A tryptophan on a β-strand, surrounded by acidic and basic side chains, marked this site on the target, a protein of the polyketide cyclase/dehydrase and lipid transport family. The binder was a nanobody, numbered here sequentially along its chain. All structures and binding outcomes were computed, and none was measured in an assay.

Target sequence: MKDSRIDVVDETFVDAPPAVIRERVGDEAWAQQVWPHVRREVVRDRGVKGIRWAVTGQVSGEMEVWIEPWWDGAIVHHYLRGHRQPGAPRDVATRHTLRWKRAVHGLKDGLEGNSL

Starting nanobody: QVQLQESGGGLVQAGGSLRLSCAASGGAISDYNMAWFRQAPGKAREFAAGINAEDDSTDYEDSVKGRFTISRDNAKNTMYLQMNSLKPEDTAVYYCAAKFGPWLIDLSDLSIFRYWGKGTQVTVSS

The two are predicted to dock like this:
């Protein structure tokens, strides 16, 4: 019980419009690359404001991405809350955080190329 | 980006009422989870009341339940705290706070809120 608790929280500024960020996060190929360790089922879709999923697999719980407009870009809020499942790596939260940080920062790099 | 400004504080006799306002700019409060926290002299800032962005569900600290009512008016972009049956122990600086939602959130956890007002003093005399 105590060792299985997962509580990942991240807030990252992305210098891109909320709608463009939402389109990228909603792309299934992108999402599968970022989150291969869970299966996602949409439980709340707020359009450009973001998404909440129920997740299963290495973690059972809820995962969220919320996109807050902020100046000329957005603060991208990410949460993963739930429990590590039997057979999952003990460092699943750390692996999840590193995948997310690479992905969200890579969003900025890819989006900069699109601003032409 | 979001800016919050409290008003409506003041001096009131025990048993009296006050209505606090939290006016917001730079964002629509309908997109934010919002809460009132209070800080008595020499004490930590503590949760009083909160309202969830997604469904307007409310939560209250036990000592204010039944006496305080949180609400908001999205058209005026303002959150309110109606405080009835005030007691001397309600004396504090009251702060409004906001966190972009909607998602699962513990409204009583002050560490999750990004935006804070500067506070308004409420003093309840016996």
């Amino acid at each position: 019980m105590k060792d299985s608790r997962i509580d990942v929280v991240d807030e990252t500024f992305v210098d891109a419009p909320p709608a463009v960020i939402r389109e990228r996060v909603g792309d299934e190929a992108w999402a599968q690359q970022v989150w291969p360790h869970v299966r996602r089922e949409v439980v709340r879709d707020r359009g450009v404001k973001g998404i909440r999923w129920a997740v299963t697999g290495q973690v059972s719980g809820e995962m969220e991405v919320w996109i807050e407009p902020w100046w000329d870009g957005a603060i991208v809020h990410h949460y993963l809350r739930g429990h590590r499942q039997p057979g999952a790596p003990r460092d699943v939260a750390t692996r999840h955080t590193l995948r997310w940080k690479r992905a969200v920062h890579g969003l900025k790099d890819g989006l900069e190329g699109n601003s032409l | 980006q979001v800016q919050l400004q409290e008003s409506g504080g003041g001096l009131v006799q025990a048993g009296g009422s006050l209505r606090l306002s939290c006016a917001a700019s730079g964002g629509a409060i309908s997109d934010y989870n919002m809460a009132w926290f209070r800080q008595a002299p020499g004490k930590a800032r503590e949760f009083a009341a909160g309202i969830n962005a997604e469904d307007d569900s409310t939560d209250y600290e036990d000592s204010v339940k039944g006496r305080f009512t949180i609400s908001r008016d999205n058209a005026k972009n303002t959150m309110y705290l109606q405080m009835n049956s005030l007691k001397p122990e309600d004396t504090a600086v009251y702060y409004c706070a906001a966190k972009f939602g909607p998602w699962l959130i513990d409204l009583s956890d002050l560490s999750i809120f990004r935006y804070w007002g500067k506070g308004t003093q409420v003093t309840v005399s016996s």

That tryptophan, the target's W66, lay against F100, P102 and W103 of the binder's CDR3. The target's R44, K49 and R52 met acidic residues of CDR1 and CDR2, while its E11 and E68 met basic residues and tyrosines. Each mutant was built on, and compared with, the best design so far, called the template.

## Position 103

The mutant with W to R at position 103 was predicted to bind more tightly than the starting design. The CDR3 tryptophan had packed against the target's E64, W66 and Y79. Arginine instead formed a salt bridge with E64, which apparently outweighed the lost packing and the nearby positive charge of the target's R81. The binder's D31 also gained a salt bridge to R46. This mutant became the template.

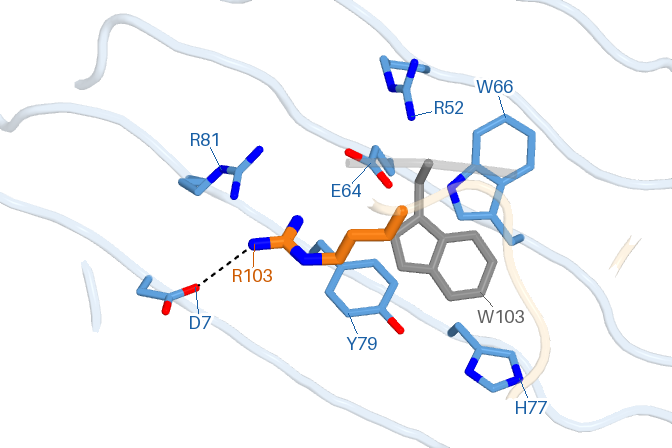
W to R at position 103 near the target's E64, W66 and R81, with the old side chain gray, the new one orange and target residues blue. These views use one predicted model apiece and draw its polar contacts as dashes; some don't hold up in repeat predictions, and the text doesn't count them.

## Positions 102 and 103

If tested, P to I at position 102 with R to N at position 103 should come out behind the template. Isoleucine extended proline's packing on the target's W66 to R46, but asparagine replaced the E64 salt bridge with a hydrogen bond and packing. Losing the charge pair may have mattered, though the changes were not separated.

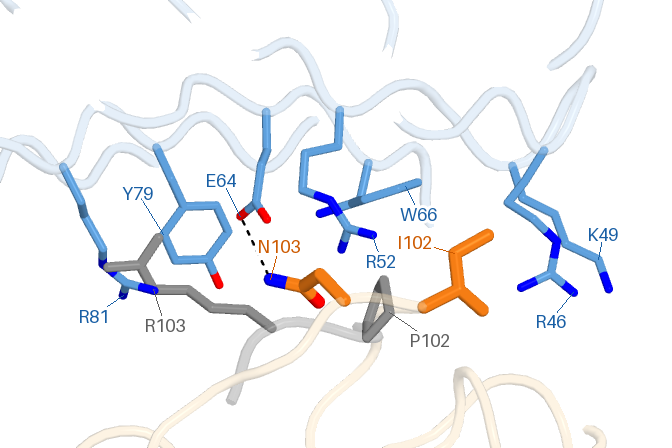
P to I at position 102 and R to N at position 103, with the target's R46, E64 and W66.

## Position 114

R to V at position 114 made the binder's predicted grip weaker. The CDR3 arginine had paired with the target's E11 and lain against W70 and I75. Short, uncharged valine kept no lasting contact, suggesting that both reach and charge counted here.

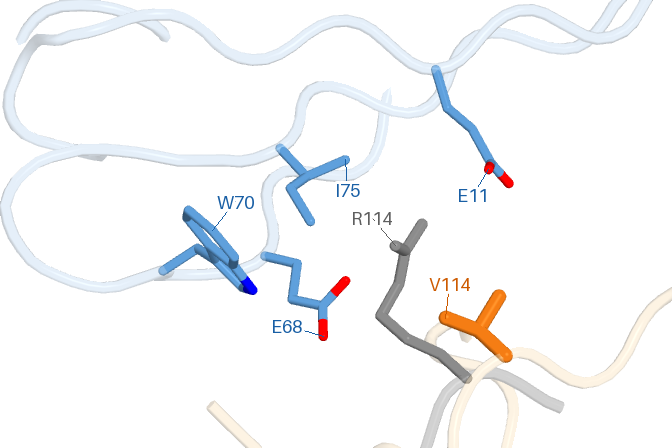
R to V at position 114, with the target's E11, W70 and I75.

## Positions 54, 102, 114 and 115

Together, E to D at position 54, P to V at 102, R to N at 114 and Y to K at 115 had a strongly unfavorable predicted effect. The original residues had engaged the target's R44 and R52, W66, E11 and E68, respectively. The mutant could not be placed reliably, so no individual change could be blamed.

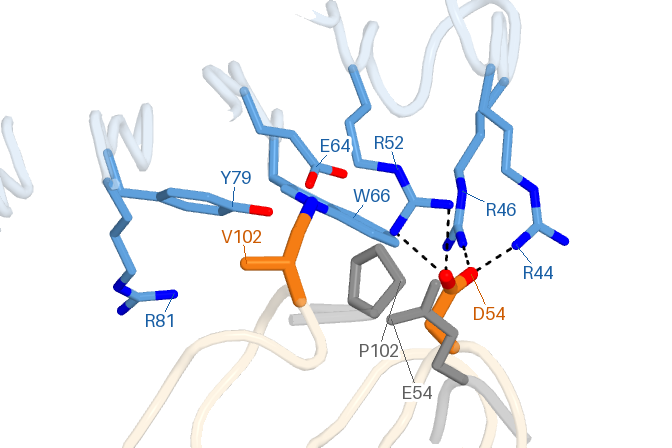
E to D at position 54 and P to V at position 102, with the target's R44, R52 and W66.

## Positions 28, 33, 102 and 103

For A to P at position 28, N to H at 33, P to G at 102 and R to W at 103, the computed consequence was a loss of binding. Neither CDR1 position held a steady contact before or after. Glycine only grazed the target, and tryptophan packed on its R52, E62 and E64, keeping a backbone hydrogen bond to E64 but no salt bridge. The binder's Y32 also lost its hydrogen bond to E68.

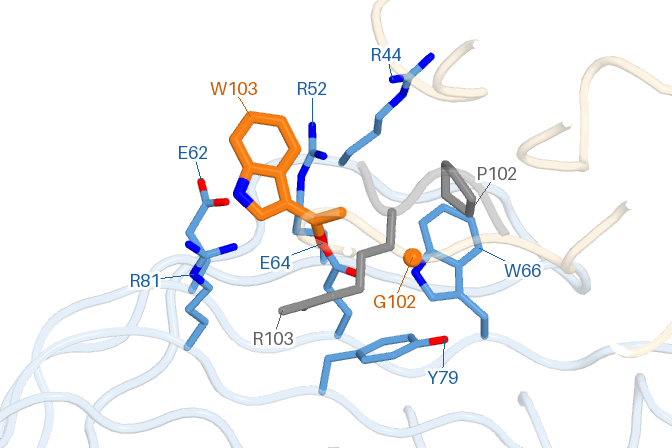
P to G at position 102 and R to W at position 103, with the target's R52, E62 and E64.

## Positions 32 and 104

With Y to M at position 32 and L to I at position 104, the modelled binder fell far short of the template. Methionine could not reproduce the tyrosine's hydrogen bond to the target's E68, and the binder's Y115 lost hold of E68 too. Neither residue at 104 made steady contact, so disruption around E68 was the likelier cause.

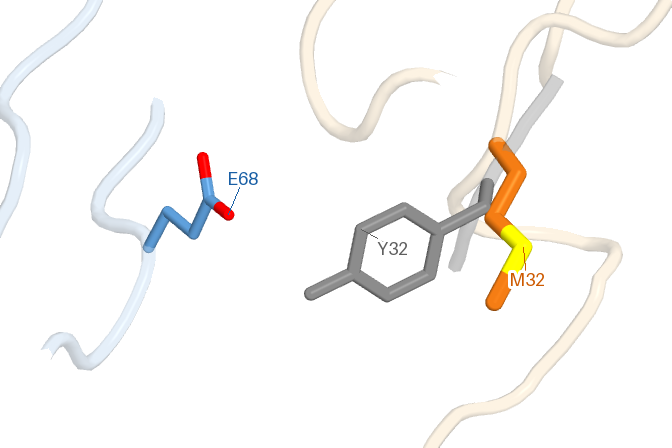
Y to M at position 32, with the target's E68.

## Positions 99 and 102 to 104

The mutant with K to R at position 99, P to G at 102, R to W at 103 and L to R at 104 was predicted to bind less tightly. R99 kept the salt bridge to the target's E11 and added a hydrogen bond to Y79, while R104 found no steady partner. Glycine merely brushed W66, and tryptophan again traded the E64 salt bridge for packing, a plausible cost.

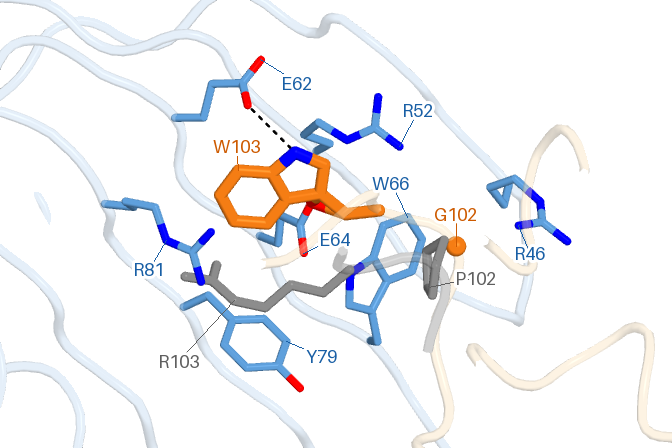
P to G at position 102 and R to W at position 103, with the target's E62, E64 and W66.

## Positions 33, 101, 102 and 105

In a test, N to H at position 33, G to Q at 101, P to G at 102 and I to F at 105 should finish ahead of the template. Two previously idle CDR3 positions engaged the target: glutamine hydrogen-bonded to R46 and packed on it and W66, and phenylalanine lay against Y79. G102 touched only lightly and H33 made no steady contact, while the binder's R103 gained a backbone hydrogen bond to E64. All four changes entered the template, their separate shares unresolved.

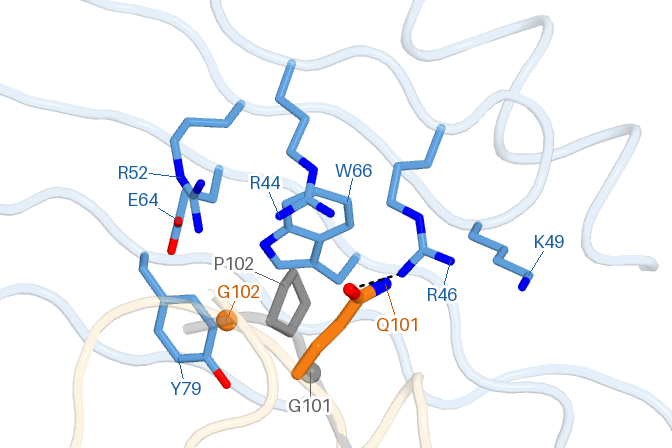
G to Q at position 101 and P to G at position 102, with the target's R46, W66 and Y79.

## Position 104

L to R at position 104 left predicted binding about the same. Both residues hydrogen-bonded to the target's R81 through the backbone, a contact needing no particular side chain. The template kept leucine.

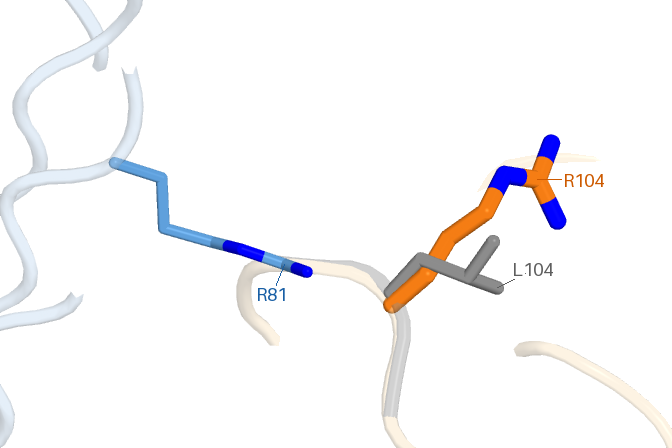
L to R at position 104, with the target's R81.

## Positions 33, 101, 103 and 105

The computed effect of H to N at position 33, Q to G at 101, R to W at 103 and F to L at 105 was strongly unfavorable. Glycine gave up the hydrogen bond to the target's R46, and leucine barely reached Y79. In this template R103 had paired with the target's D7 and packed on Y79 and R81; tryptophan contacted R52 and E62 instead. Position 33 stayed out of contact, so the CDR3 losses probably dominated.

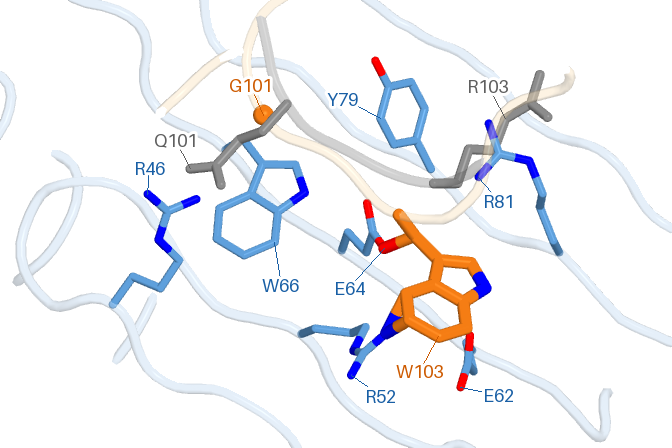
Q to G at position 101 and R to W at position 103, with the target's R46, R52 and E62.

## Positions 54 and 115

E to R at position 54 with Y to N at position 115 brought a large predicted loss, and no trustworthy binding arrangement emerged. The CDR2 glutamate had paired with the target's R44 and R52, which would be expected to repel arginine. The tyrosine had gripped E68 and W70. Either change could have been responsible.

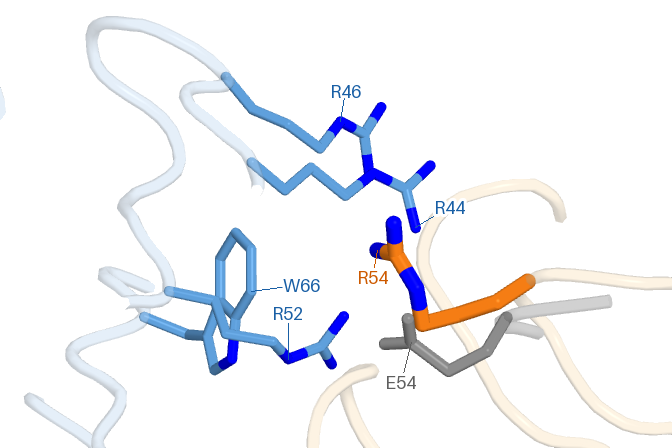
E to R at position 54, laid onto the template's pose beside the target's R44 and R52.

## Position 102

With G to P at position 102, the binder appeared in the model to underperform the template badly. Proline packed on the target's W66, yet the binder's Q101 lost its hydrogen bond to R46, and R103 its backbone bond to E64. Glycine's flexibility probably let both neighbors reach their partners. It had not rescued the earlier mutants lacking Q101 and R103, so its value seemed to depend on context.

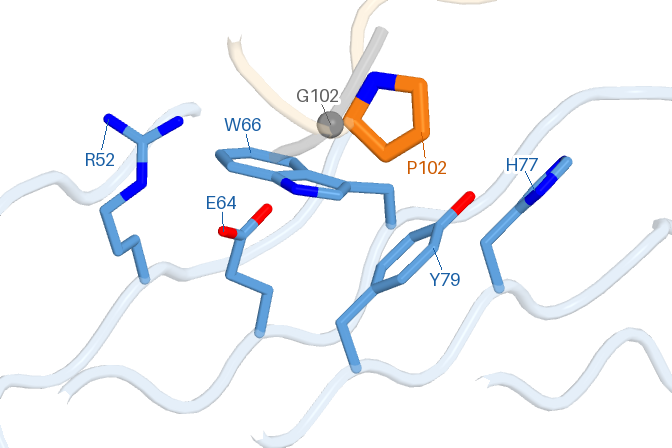
G to P at position 102, with the target's E64, W66 and Y79.

## Positions 105 and 115

The mutant with F to N at position 105 and Y to H at position 115 was predicted to bind less tightly. Asparagine exchanged packing on the target's Y79 for a hydrogen bond to R81. Histidine kept the E68 hydrogen bond and W70 contact but no longer packed on E68, and the binder's K99 lost its salt bridge to E11. Smaller polar groups seemed poor substitutes for this pair of rings.

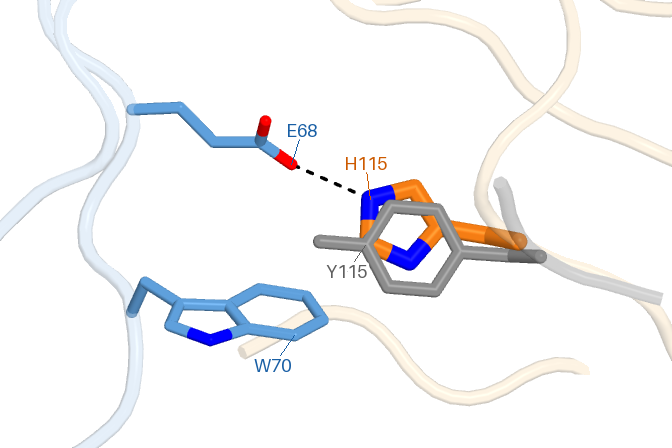
Y to H at position 115, with the target's E68 and W70.

## Positions 52 and 104

If tested, N to Y at position 52 with L to R at position 104 should come out ahead of the template. Position 52, in CDR2, had no steady contact either way, and 104 kept its backbone bond to the target's R81. Since R104 alone had made little difference, the tyrosine was implicated, alone or in partnership, though the contacts did not explain how. Both changes were kept.

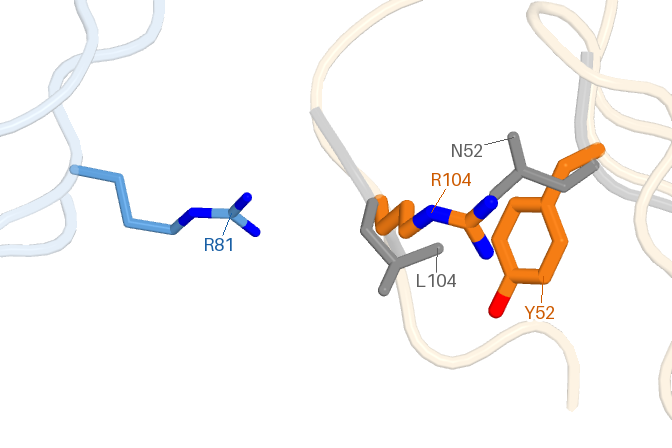
N to Y at position 52 and L to R at position 104, with the target's R81.

## Positions 31, 100, 104 and 115

D to K at position 31, F to N at 100, R to W at 104 and Y to M at 115 made predicted binding far worse, leaving the binder without a dependable placement. Lysine put a positive charge where aspartate had paired with the target's R46 and K49. Asparagine removed the ring resting on W66, I67, E68 and H77, and methionine lacked the hydroxyl that had bonded to E68. These likely costs could not be disentangled.

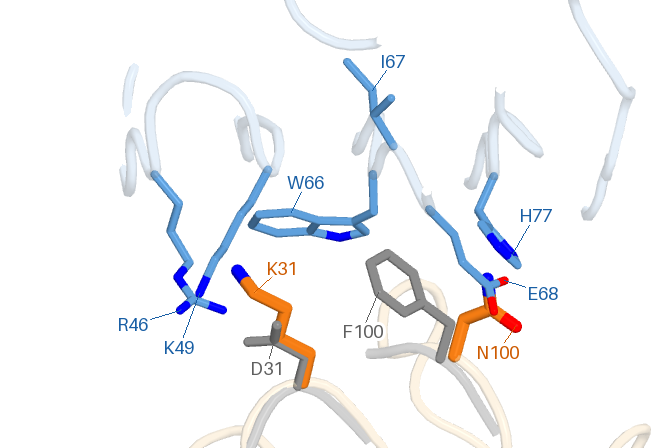
D to K at position 31 and F to N at position 100, laid onto the template's pose beside the target's R46, K49 and W66.

## What the target wanted

The best design carried H33, Y52, Q101, G102, R103, R104 and F105. It was predicted to bind far better than the starting nanobody, with a confidently modelled interface.

Final nanobody: QVQLQESGGGLVQAGGSLRLSCAASGGAISDYHMAWFRQAPGKAREFAAGIYAEDDSTDYEDSVKGRFTISRDNAKNTMYLQMNSLKPEDTAVYYCAAKFQGRRFDLSDLSIFRYWGKGTQVTVSS

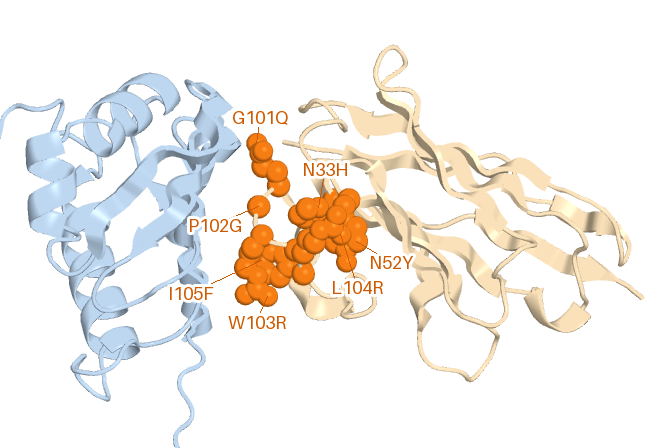
The final complex, with the target pale blue, the binder pale orange and side chains differing from the start as orange spheres.

The predictions favored charge matching around an aromatic center. On the binder, acidic D31 and E54 faced the target's R44, R46, K49 and R52, basic K99 and R114 met its E11, and R103 reached D7 or E64. The binder's F100 covered W66 and its neighbors, F105 rested on Y79, and Y32 and Y115 hydrogen-bonded to E68. Glutamine at binder position 101 linked R46 and W66, apparently helped by flexible glycine at 102. Position 104 accepted leucine or arginine, and tyrosine at 52 was favored, at least alongside R104.

Single changes argued against tryptophan at 103, valine at 114 and proline at 102 in the remodelled loop. Less directly, the predictions discouraged positive charge at 31 or 54 and replacing the rings at 32, 100, 105 and 115.